# Designing a nanobody against cytidine deaminase

The target is cytidine deaminase, an enzyme that converts cytidine to uridine. The nanobody meets it at a site built mostly from loops and short helical stretches, where aromatic side chains sit among acidic and other polar ones.

Target sequence: MDNIELLRLAEDARQHSYAPYSGFRVGAALLTKSGKVYTGCNIECASLGGTNCAERTAIFKAISEGDKDIYKIAIASDNSENNEQTYPCGICRQVIIEFGSDIKIITGYTKGEVFEHSIKDLLPNYFSGNDLK

Starting nanobody: EVQLVESGGGLVQAGGSLRLSCAASGRISDFNYEGWFRQAPGKERTFVARISLKSGAEYYADSVKGRFTISRDNAKNTVYLQMNSLKPEDTAIYYCAAQRVPYYYYFSGYWGQGTQVTVSS

Co-folded model of the target and the binder:
């Protein structure tokens, strides 16, 4: 599965978003190293601590199914149609990098430009298990 | 650094129409979107509509799609919400907002004071 196909799955997943508070729809598509795909969308809660982003939704689905070997995560939002990239928030970057510093983040728009980033380039000097010692 | 002033609220019967206005002053060019949110009594504030300041793309909550239209007059720095086919559940305080999206998932920016819309059955 190439980056454009993965990004399209992310674009489609945002249609299921529960975002009555912000109105911003976000979708994510997670590709495992074995080739499985898990999709997610943002799910808002009135208590901000309960709000869950699209990429965490996809990650939690994959992990709960026993698939921990994450290869790529594509992220798309309503902003993507304006040729603006959608990056994970800081909390989501920390959650993503927990499962690997080599995970690729795919952004952009399938009818425009598609970009690839490394999660470690998005979160330099990240907090890790070594910081808990 | 941005001030937003809403007007146009009031009492209207179900099936009626209202047009809300939001005049912006200050550095509006620093924001990505202008839009409308509403808060019914005892409820959380929820999204109604927004318009992109870059592209003019319009976004609507499902509950108002087809009934409400957002528009903007760039010369006046004013955003409008045309509300048609009003229902009692549209009763709320309507807030104008200018929004930055520093994380693309979350709102930051400025809010107006709100204008009451009451739809009687």
């Amino acid at each position: 599965m190439d980056n454009i196909e993965l990004l399209r799955l992310a674009e489609d997943a945002r249609q299921h978003s529960y975002a009555p508070y912000s109105g911003f729809r976000v979708g994510a598509a997670l590709l495992t190293k074995s080739g499985k795909v898990y999709t997610g969308c943002n799910i808002e809660c009135a208590s901000l601590g309960g709000t869950n982003c699209a990429e965490r939704t996809a990650i939690f689905k994959a992990i709960s199914e026993g698939d921990k070997d994450i290869y790529k995560i594509a992220i798309a939002s309503d902003n993507s149609e304006n040729n603006e990239q959608t990056y994970p928030c800081g909390i989501c970057r920390q959650v993503i990098i927990e499962f690997g510093s080599d995970i690729k983040i795919i952004t952009g728009y399938t009818k425009g430009e598609v970009f690839e980033h490394s999660i470690k380039d998005l979160l330099p000097n990240y907090f890790s298990g070594n910081d808990l010692k | 650094e941005v001030q937003l002033v809403e007007s146009g609220g009031g009492l209207v019967q179900a099936g009626g129409s209202l047009r809300l206005s939001c005049a912006a002053s200050g550095r509006i060019s620093d924001f990505n979107y202008e839009g409308w949110f509403r808060q019914a009594p005892g409820k959380e504030r929820t999204f109604v509509a927004r318009i992109s300041l870059k592209s003019g793309a319009e976004y609507y909550a499902d509950s108002v799609k087809g009934r409400f239209t957002i528009s903007r007059d760039n010369a006046k720095n004013t955003v409008y919400l045309q509300m048609n086919s009003l229902k009692p559940e549209d009763t709320a305080i309507y807030y104008c907002a200018a929004q930055r999206v520093p994380y693309y998932y979350y709102f930051s920016g400025y809010w107006g004071q709100g204008t009451q819309v009451t739809v009687s059955s």

Residues are numbered sequentially along each chain, without an antibody numbering scheme. All structures and effects here are computed predictions, judged at the interface, and none is measured.

At the start, nanobody framework residues F37, E44, T46 and F47 lie against the target's loop from P20 to G23. CDR1 and CDR2 reach target D78, N79, N82 and E84, while CDR3 touches target S22, F24 and C89. Each step makes one or more replacements in the current lead, the best design so far, and is compared with it.

## The CDR3 loop

Problem 1. What happens when the starting nanobody takes Y103G, Y105G and G109A in CDR3?

Solution. Little change is expected, so the starting design remains the current lead. Y103 rests on target C89, whereas G103 only grazes target S22 and F24. Position 105 loses a faint touch on target S22, and 109 has no lasting contact either way. The nanobody shifts, and its Y33 and Y59 gain hydrogen bonds to target E84 and N79, respectively, which may offset the lost rings.

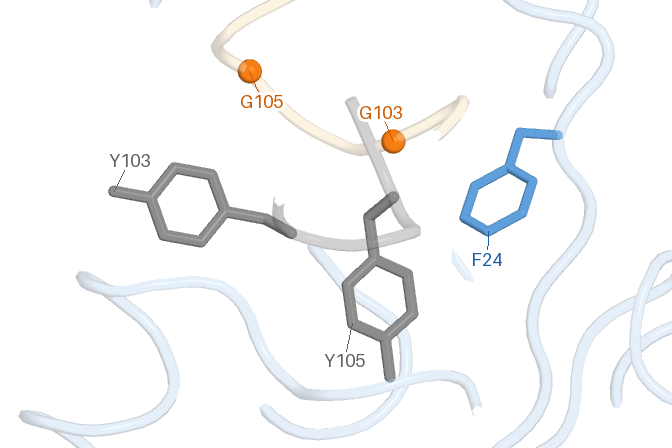
Y103G and Y105G near target F24, with the old binder laid onto the new pose; old side chains are gray, new ones orange and target residues blue. Only one of the repeated predictions is pictured each time, with dashes for its possible hydrogen bonds; a bond that most other predictions lack is treated as absent in the text.

Problem 2. How does P102D, in CDR3, affect the design?

Solution. It is expected to help, and this variant becomes the current lead. P102 has no stable target contact, and D102 merely brushes target N79. Elsewhere, the backbone of nanobody V101 gains a hydrogen bond to target N79, and nanobody Y59 gains one to target E81. Proline restricts the backbone, so removing it may let the loop settle into a better fit.

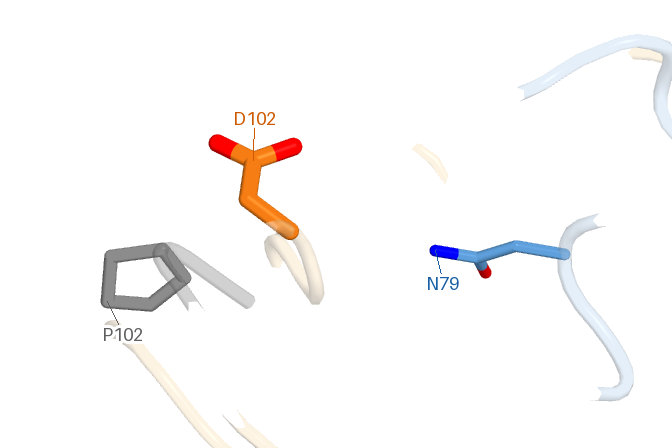
P102D beside target N79.

## Where the three CDRs meet the target

Problem 3. What follows from combining Y33L in CDR1, S55A in CDR2 and Y105F in CDR3?

Solution. The combination is expected to hurt badly and is dropped. In the current lead, Y33 hydrogen-bonds to target N79 and N82, S55 also bonds to N82, and Y105 lies against target F24, V26 and C53. The variant has no reliable predicted placement. Each replacement removes a hydroxyl, so lost hydrogen bonds are a plausible cause, though no single change can be blamed.

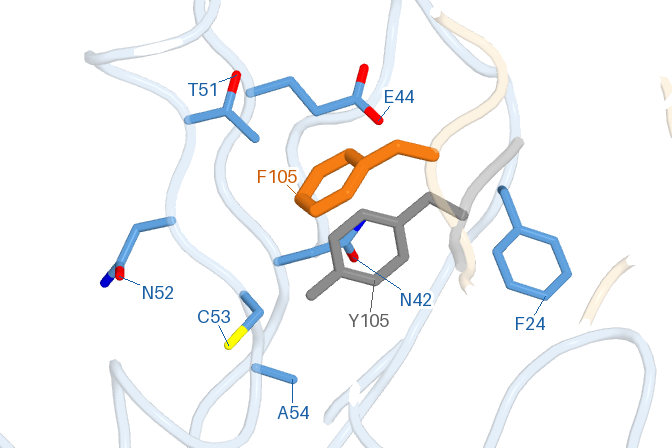
Y105F with target residues including F24, N52 and C53.

Problem 4. What does R50V do in CDR2?

Solution. This replacement is expected to hurt severely and is not kept. R50 donates hydrogen bonds to the backbone of target S22 and G23. Valine is short and has no side-chain donor, which probably explains why the prediction no longer settles on a binding position.

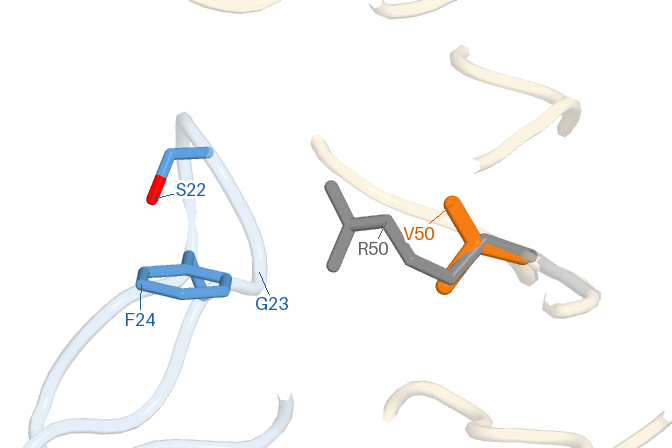
R50V near target S22, G23 and F24, laid onto the earlier design's pose.

Problem 5. How does the nanobody fare with Y33V in CDR1, plus R100W and D102S in CDR3?

Solution. Far worse: the trio is expected to hurt, and the current lead stands. R100 and D102 only skim target E84 and N79, respectively, while Y33 makes hydrogen bonds to target N79 and N82 that valine cannot. That loss is one suspect, but a bulky tryptophan could also disturb the loop. With no dependable model of the complex, the cause stays open.

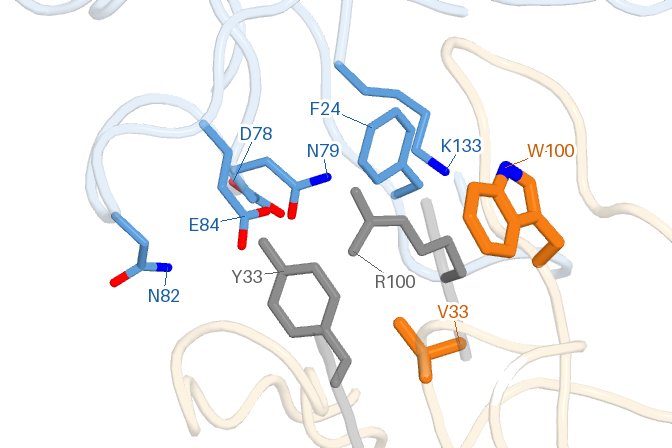
Y33V and R100W with target residues including N79, N82 and E84.

Problem 6. What is the effect of R50T, S52L and S55A, all in CDR2?

Solution. Together they are expected to hurt greatly, so they are discarded. R50 holds the backbone of target S22 and G23, and both serines hydrogen-bond to target N82. Threonine likely falls short of arginine's reach, and neither leucine nor alanine offers a hydroxyl. The variant cannot be positioned with confidence, and the serines' share of the damage is unknown.

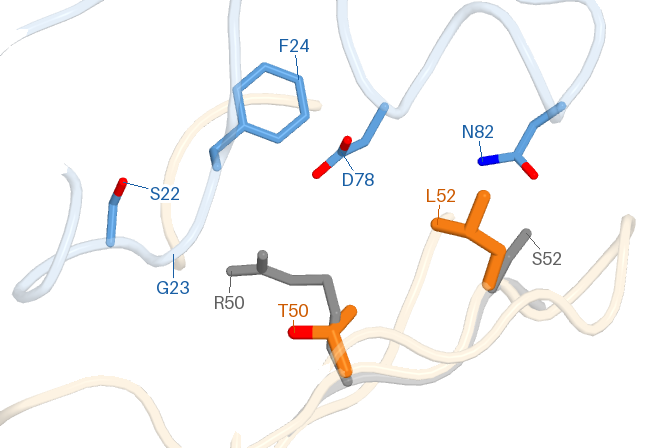
R50T and S52L near target S22, G23 and N82, laid onto the earlier design's pose.

Problem 7. What comes of reversing a CDR2 charge with R50E?

Solution. The reversal is expected to hurt heavily and is set aside. No trustworthy arrangement of the complex emerges. Glutamate is polar, but it accepts hydrogen bonds where R50 donates them to target S22 and G23. Its charge may also be unwelcome near target D78.

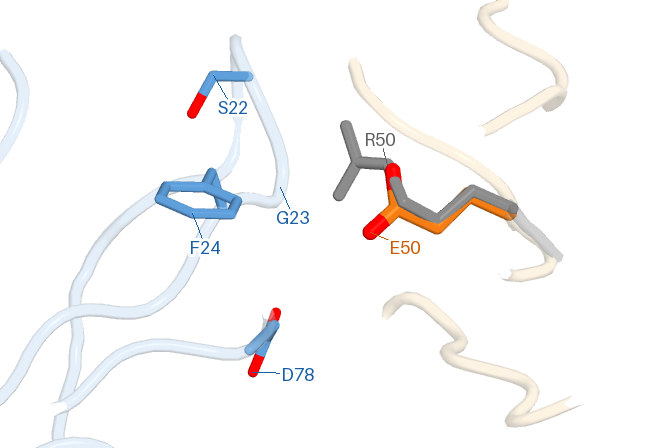
R50E near target S22, G23 and D78, laid onto the earlier design's pose.

Problem 8. How do Y33I, S52L and Y105F, one in each CDR, work together?

Solution. They are expected to hurt a great deal, leaving the current lead in place. Isoleucine and leucine cannot supply the hydrogen bonds of Y33 to target N79 and N82, or of S52 to N82. Phenylalanine retains the ring that Y105 lays against target F24, V26 and C53, yet the predicted placement becomes unreliable. The polar patch may need polar partners, although the three effects cannot be separated.

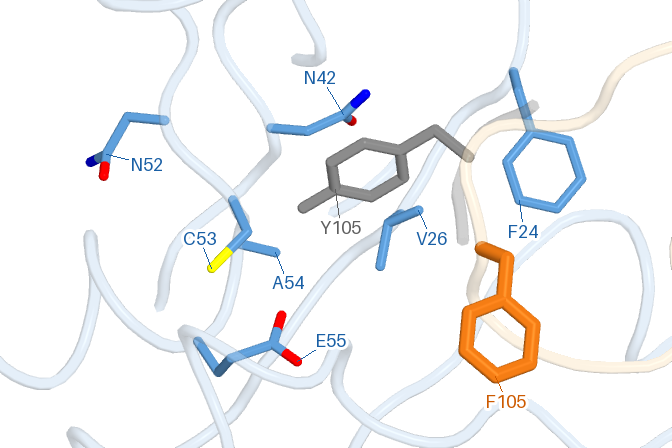
Y105F with target residues including F24, V26 and C53, laid onto the earlier design's pose.

Problem 9. What about Y33I in CDR1, Y59S in CDR2 and Y105H in CDR3?

Solution. This set is expected to hurt sharply and is not carried forward. Besides removing the tyrosines at 33 and 105, it takes away Y59, which rests on target D78 and hydrogen-bonds to that residue's backbone and to target E81. Serine has a hydroxyl but probably too little reach. No convincing complex is predicted, and the blame cannot be divided.

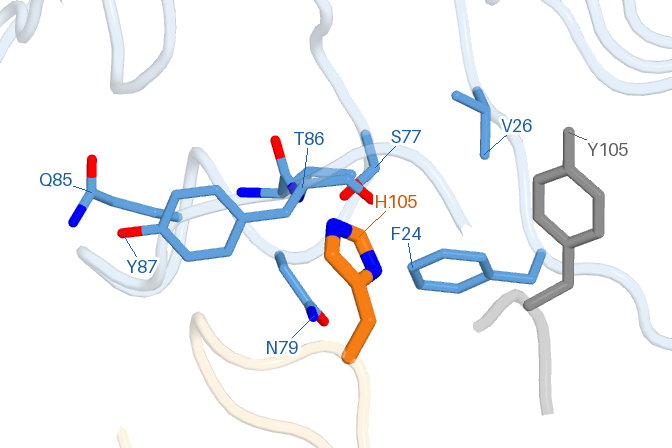
Y105H with target residues including F24, V26 and T86, laid onto the earlier design's pose.

Problem 10. How does the CDR2 replacement R50A compare?

Solution. It is expected to hurt severely and is dropped, with the binding position again uncertain. Alanine adds neither bulk nor charge, so the loss of arginine itself seems to be the trouble. Alanine, valine and glutamate all lack the long hydrogen-bond donor that reaches target S22 and G23.

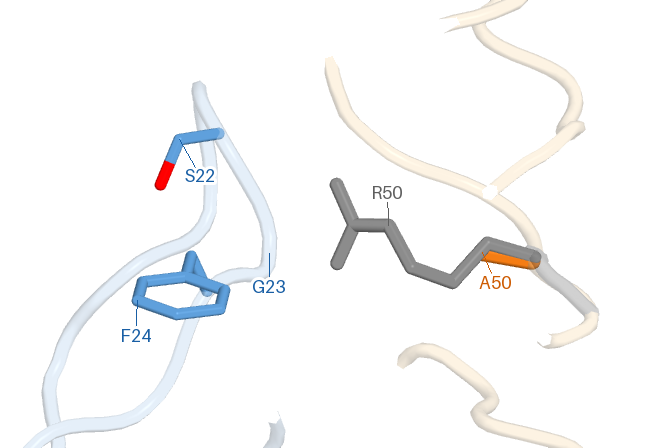
R50A near target S22, G23 and F24, laid onto the earlier design's pose.

Problem 11. What does Y105R do in CDR3?

Solution. Arginine here is expected to help, giving a new current lead. Y105 lies against target F24, V26 and C53. R105 keeps the contacts with F24 and V26, adds target T86, forms a salt bridge with target E55 and hydrogen-bonds to the backbone of target Y87. It seems to suit this pocket because its carbon chain fits the nonpolar walls while its charged tip finds polar partners.

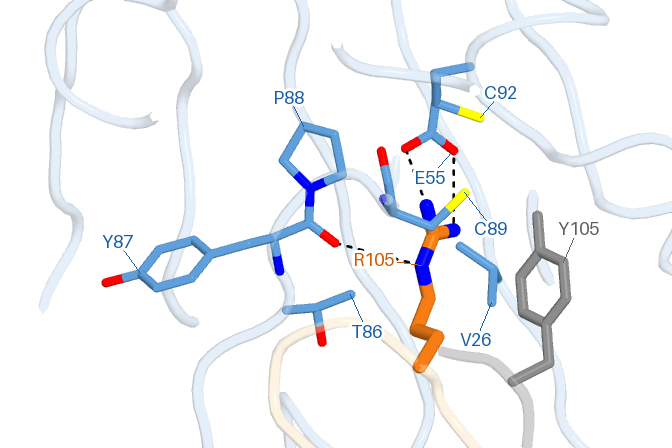
Y105R with target residues including V26, E55, T86 and Y87.

## The edges of the interface and CDR3

Problem 12. What is the effect of F31Y in CDR1?

Solution. The added hydroxyl is expected to hurt, and F31 stays. Neither phenylalanine nor tyrosine keeps a contact with the target here, so the contacts do not explain the result.

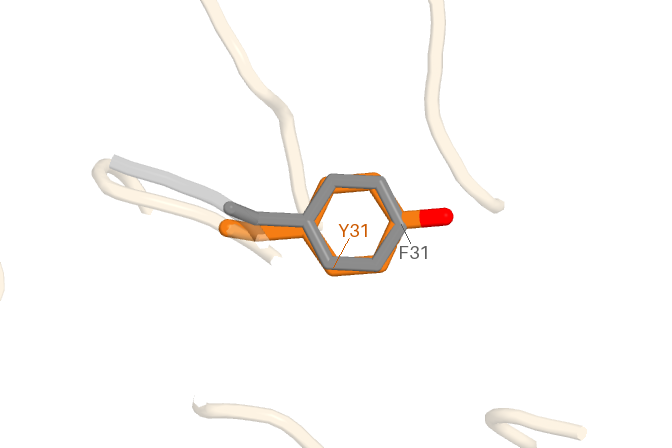
F31Y, with no target residue close enough to be drawn.

Problem 13. What happens with E58T in CDR2, plus Y103R and G109A in CDR3?

Solution. The three are expected to help, and all pass into the current lead. Positions 58 and 109 have no lasting target contact before or after. Y103 rests on target Y87 and shares a backbone hydrogen bond with it; R103 preserves both and adds a second hydrogen bond to Y87.

Nanobody Y33 also gains a bond to the backbone of target D78, and nanobody R50 settles against target G23. Nanobody Y104 trades target R93 for L123, while nanobody F107 leaves target S22 and F24. The extra hydrogen bonds may explain the gain, but no one replacement can take the credit.

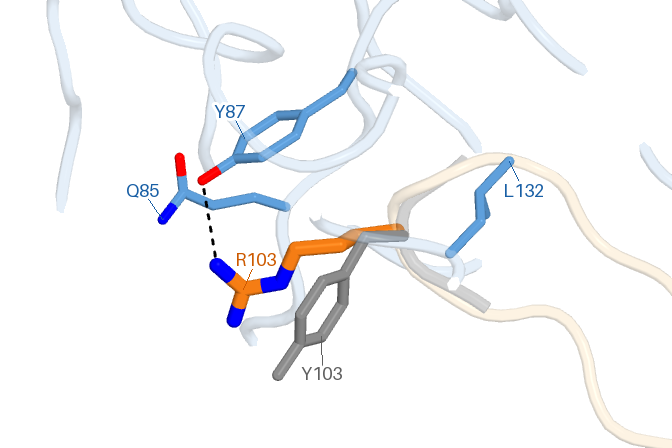
Y103R with target Q85, Y87 and L132.

Problem 14. What does F107S do in CDR3?

Solution. No real difference is expected, and the current lead keeps F107. Neither side chain stays in touch with the target, so the ring appears dispensable in this design. Nanobody R50 gains a salt bridge with target D78 and stops resting on target G23, with no evident net benefit.

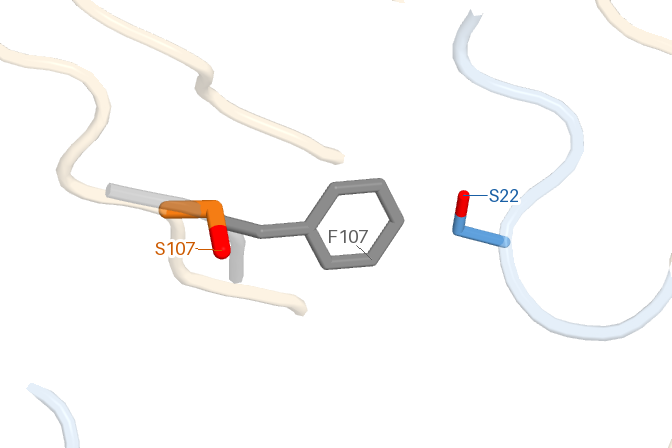
F107S near target S22.

Problem 15. What results from restoring a CDR3 tyrosine with R105Y?

Solution. The reversion is expected to hurt badly, so R105 remains. Arginine lies along target V26, T86 and C89, pairs with the charge of target E55 and bonds to the backbone of target Y87. Tyrosine touches those first three residues plus F24 and E55, but a neutral hydrogen bond to E55 replaces the salt bridge, and the Y87 bond disappears.

A new salt bridge from nanobody K54 to target E84 and a contact from nanobody F107 to target S22 do not compensate. Together with step 11, this suggests that the pocket rewards charge pairing and the backbone bond more than extra ring contact.

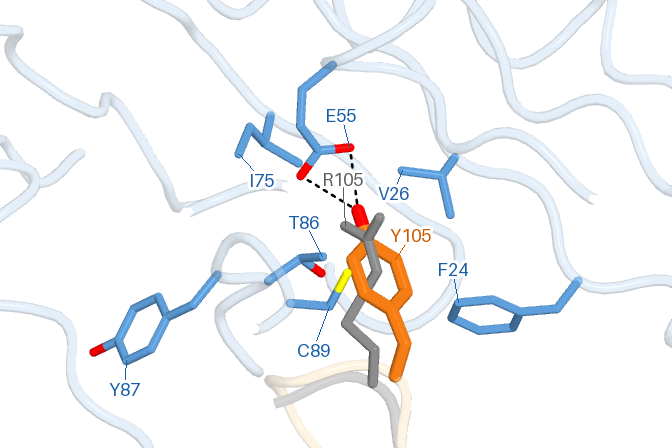
R105Y with target residues including F24, V26, E55 and Y87.

Problem 16. How do K54D and Y59T in CDR2 combine with R103Y in CDR3?

Solution. They are expected to hurt greatly and are not retained. K54 rests on target N82, whereas D54 loses touch with the target. T59 only grazes target D78, without the hydrogen bonds of Y59 to D78 and E81. Position 103 abandons target Y87, its tyrosine instead lying against and hydrogen-bonding to target R93.

The whole nanobody shifts. Its N32 loses a bond to target E84, its Y33 loses bonds to the backbone of target D78 and N79, and its K65 comes near the like-charged target R25. The polar network appears to unravel, though the trigger cannot be singled out.

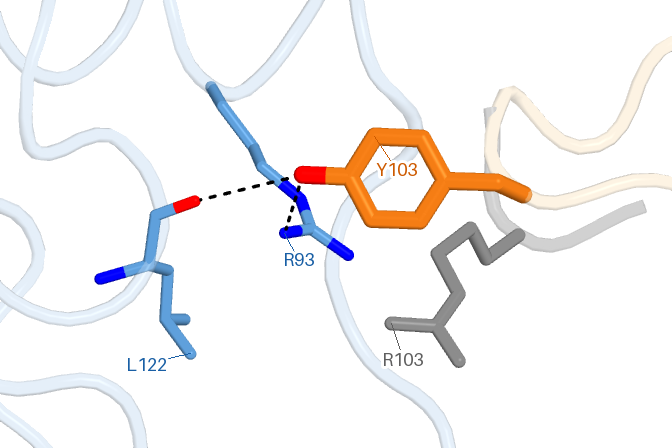
R103Y near target R93 and L122, with the old binder laid onto the new pose.

Problem 17. What does Y104R do in CDR3?

Solution. It is expected to hurt severely, and Y104 is kept. The tyrosine lies against target Y87 and L123, whereas the arginine variant has no credible predicted placement. This largely nonpolar surface probably suits a ring better than a charge. Arginine's benefit at 105 seems to depend on its particular partners.

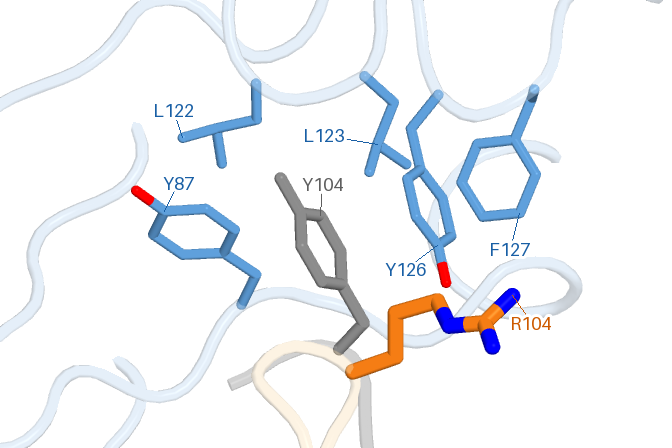
Y104R with target residues including Y87, L123 and Y126, laid onto the earlier design's pose.

## What the target wants from a binder

The best design overall comes from step 13 and carries E58T, P102D, Y103R, Y105R and G109A. It is predicted to be far better than the starting nanobody, with a confidently modelled interface.

Final nanobody: EVQLVESGGGLVQAGGSLRLSCAASGRISDFNYEGWFRQAPGKERTFVARISLKSGATYYADSVKGRFTISRDNAKNTVYLQMNSLKPEDTAIYYCAAQRVDRYRYFSAYWGQGTQVTVSS

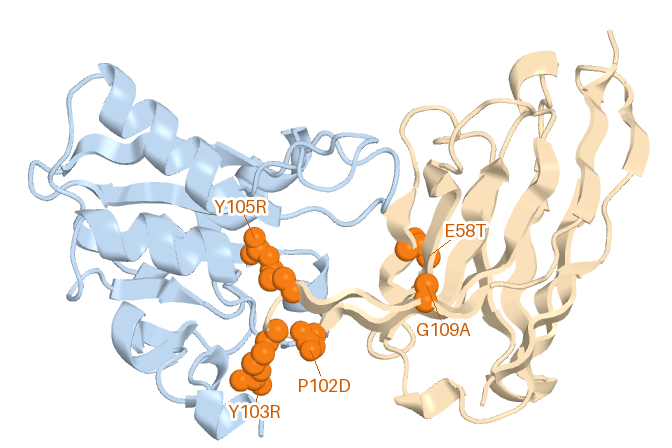
The final complex, with the target pale blue, the binder pale orange and side chains that differ from the start as orange spheres.

The predictions favor two arginines with well-matched partners: nanobody R50 at the backbone of target S22 and G23, and nanobody R105 reaching target E55 and the backbone of Y87. They also favor a ring at nanobody 104, against target Y87 and L123, and aspartate over proline at nanobody 102. Nanobody R103 fits well on target Y87, though it is tested only alongside other replacements.

Across target D78, N79, E81 and N82, the predictions favor hydrogen-bonding side chains: long tyrosines at nanobody 33 and 59, and small serines at 52 and 55. This evidence also comes from combined replacements. The framework contacts with target P20 to G23, and nanobody Y106 against target Y126, support the modelled interface but are untested.

Nanobody position 107 tolerates serine, while 31 prefers phenylalanine to tyrosine for reasons the contacts leave unclear. Above all, the predictions argue against shortening R50 or reversing its charge, exchanging R105 for tyrosine, putting arginine at 104, and stripping hydrogen-bonding groups from the side chains that face the target's polar patch.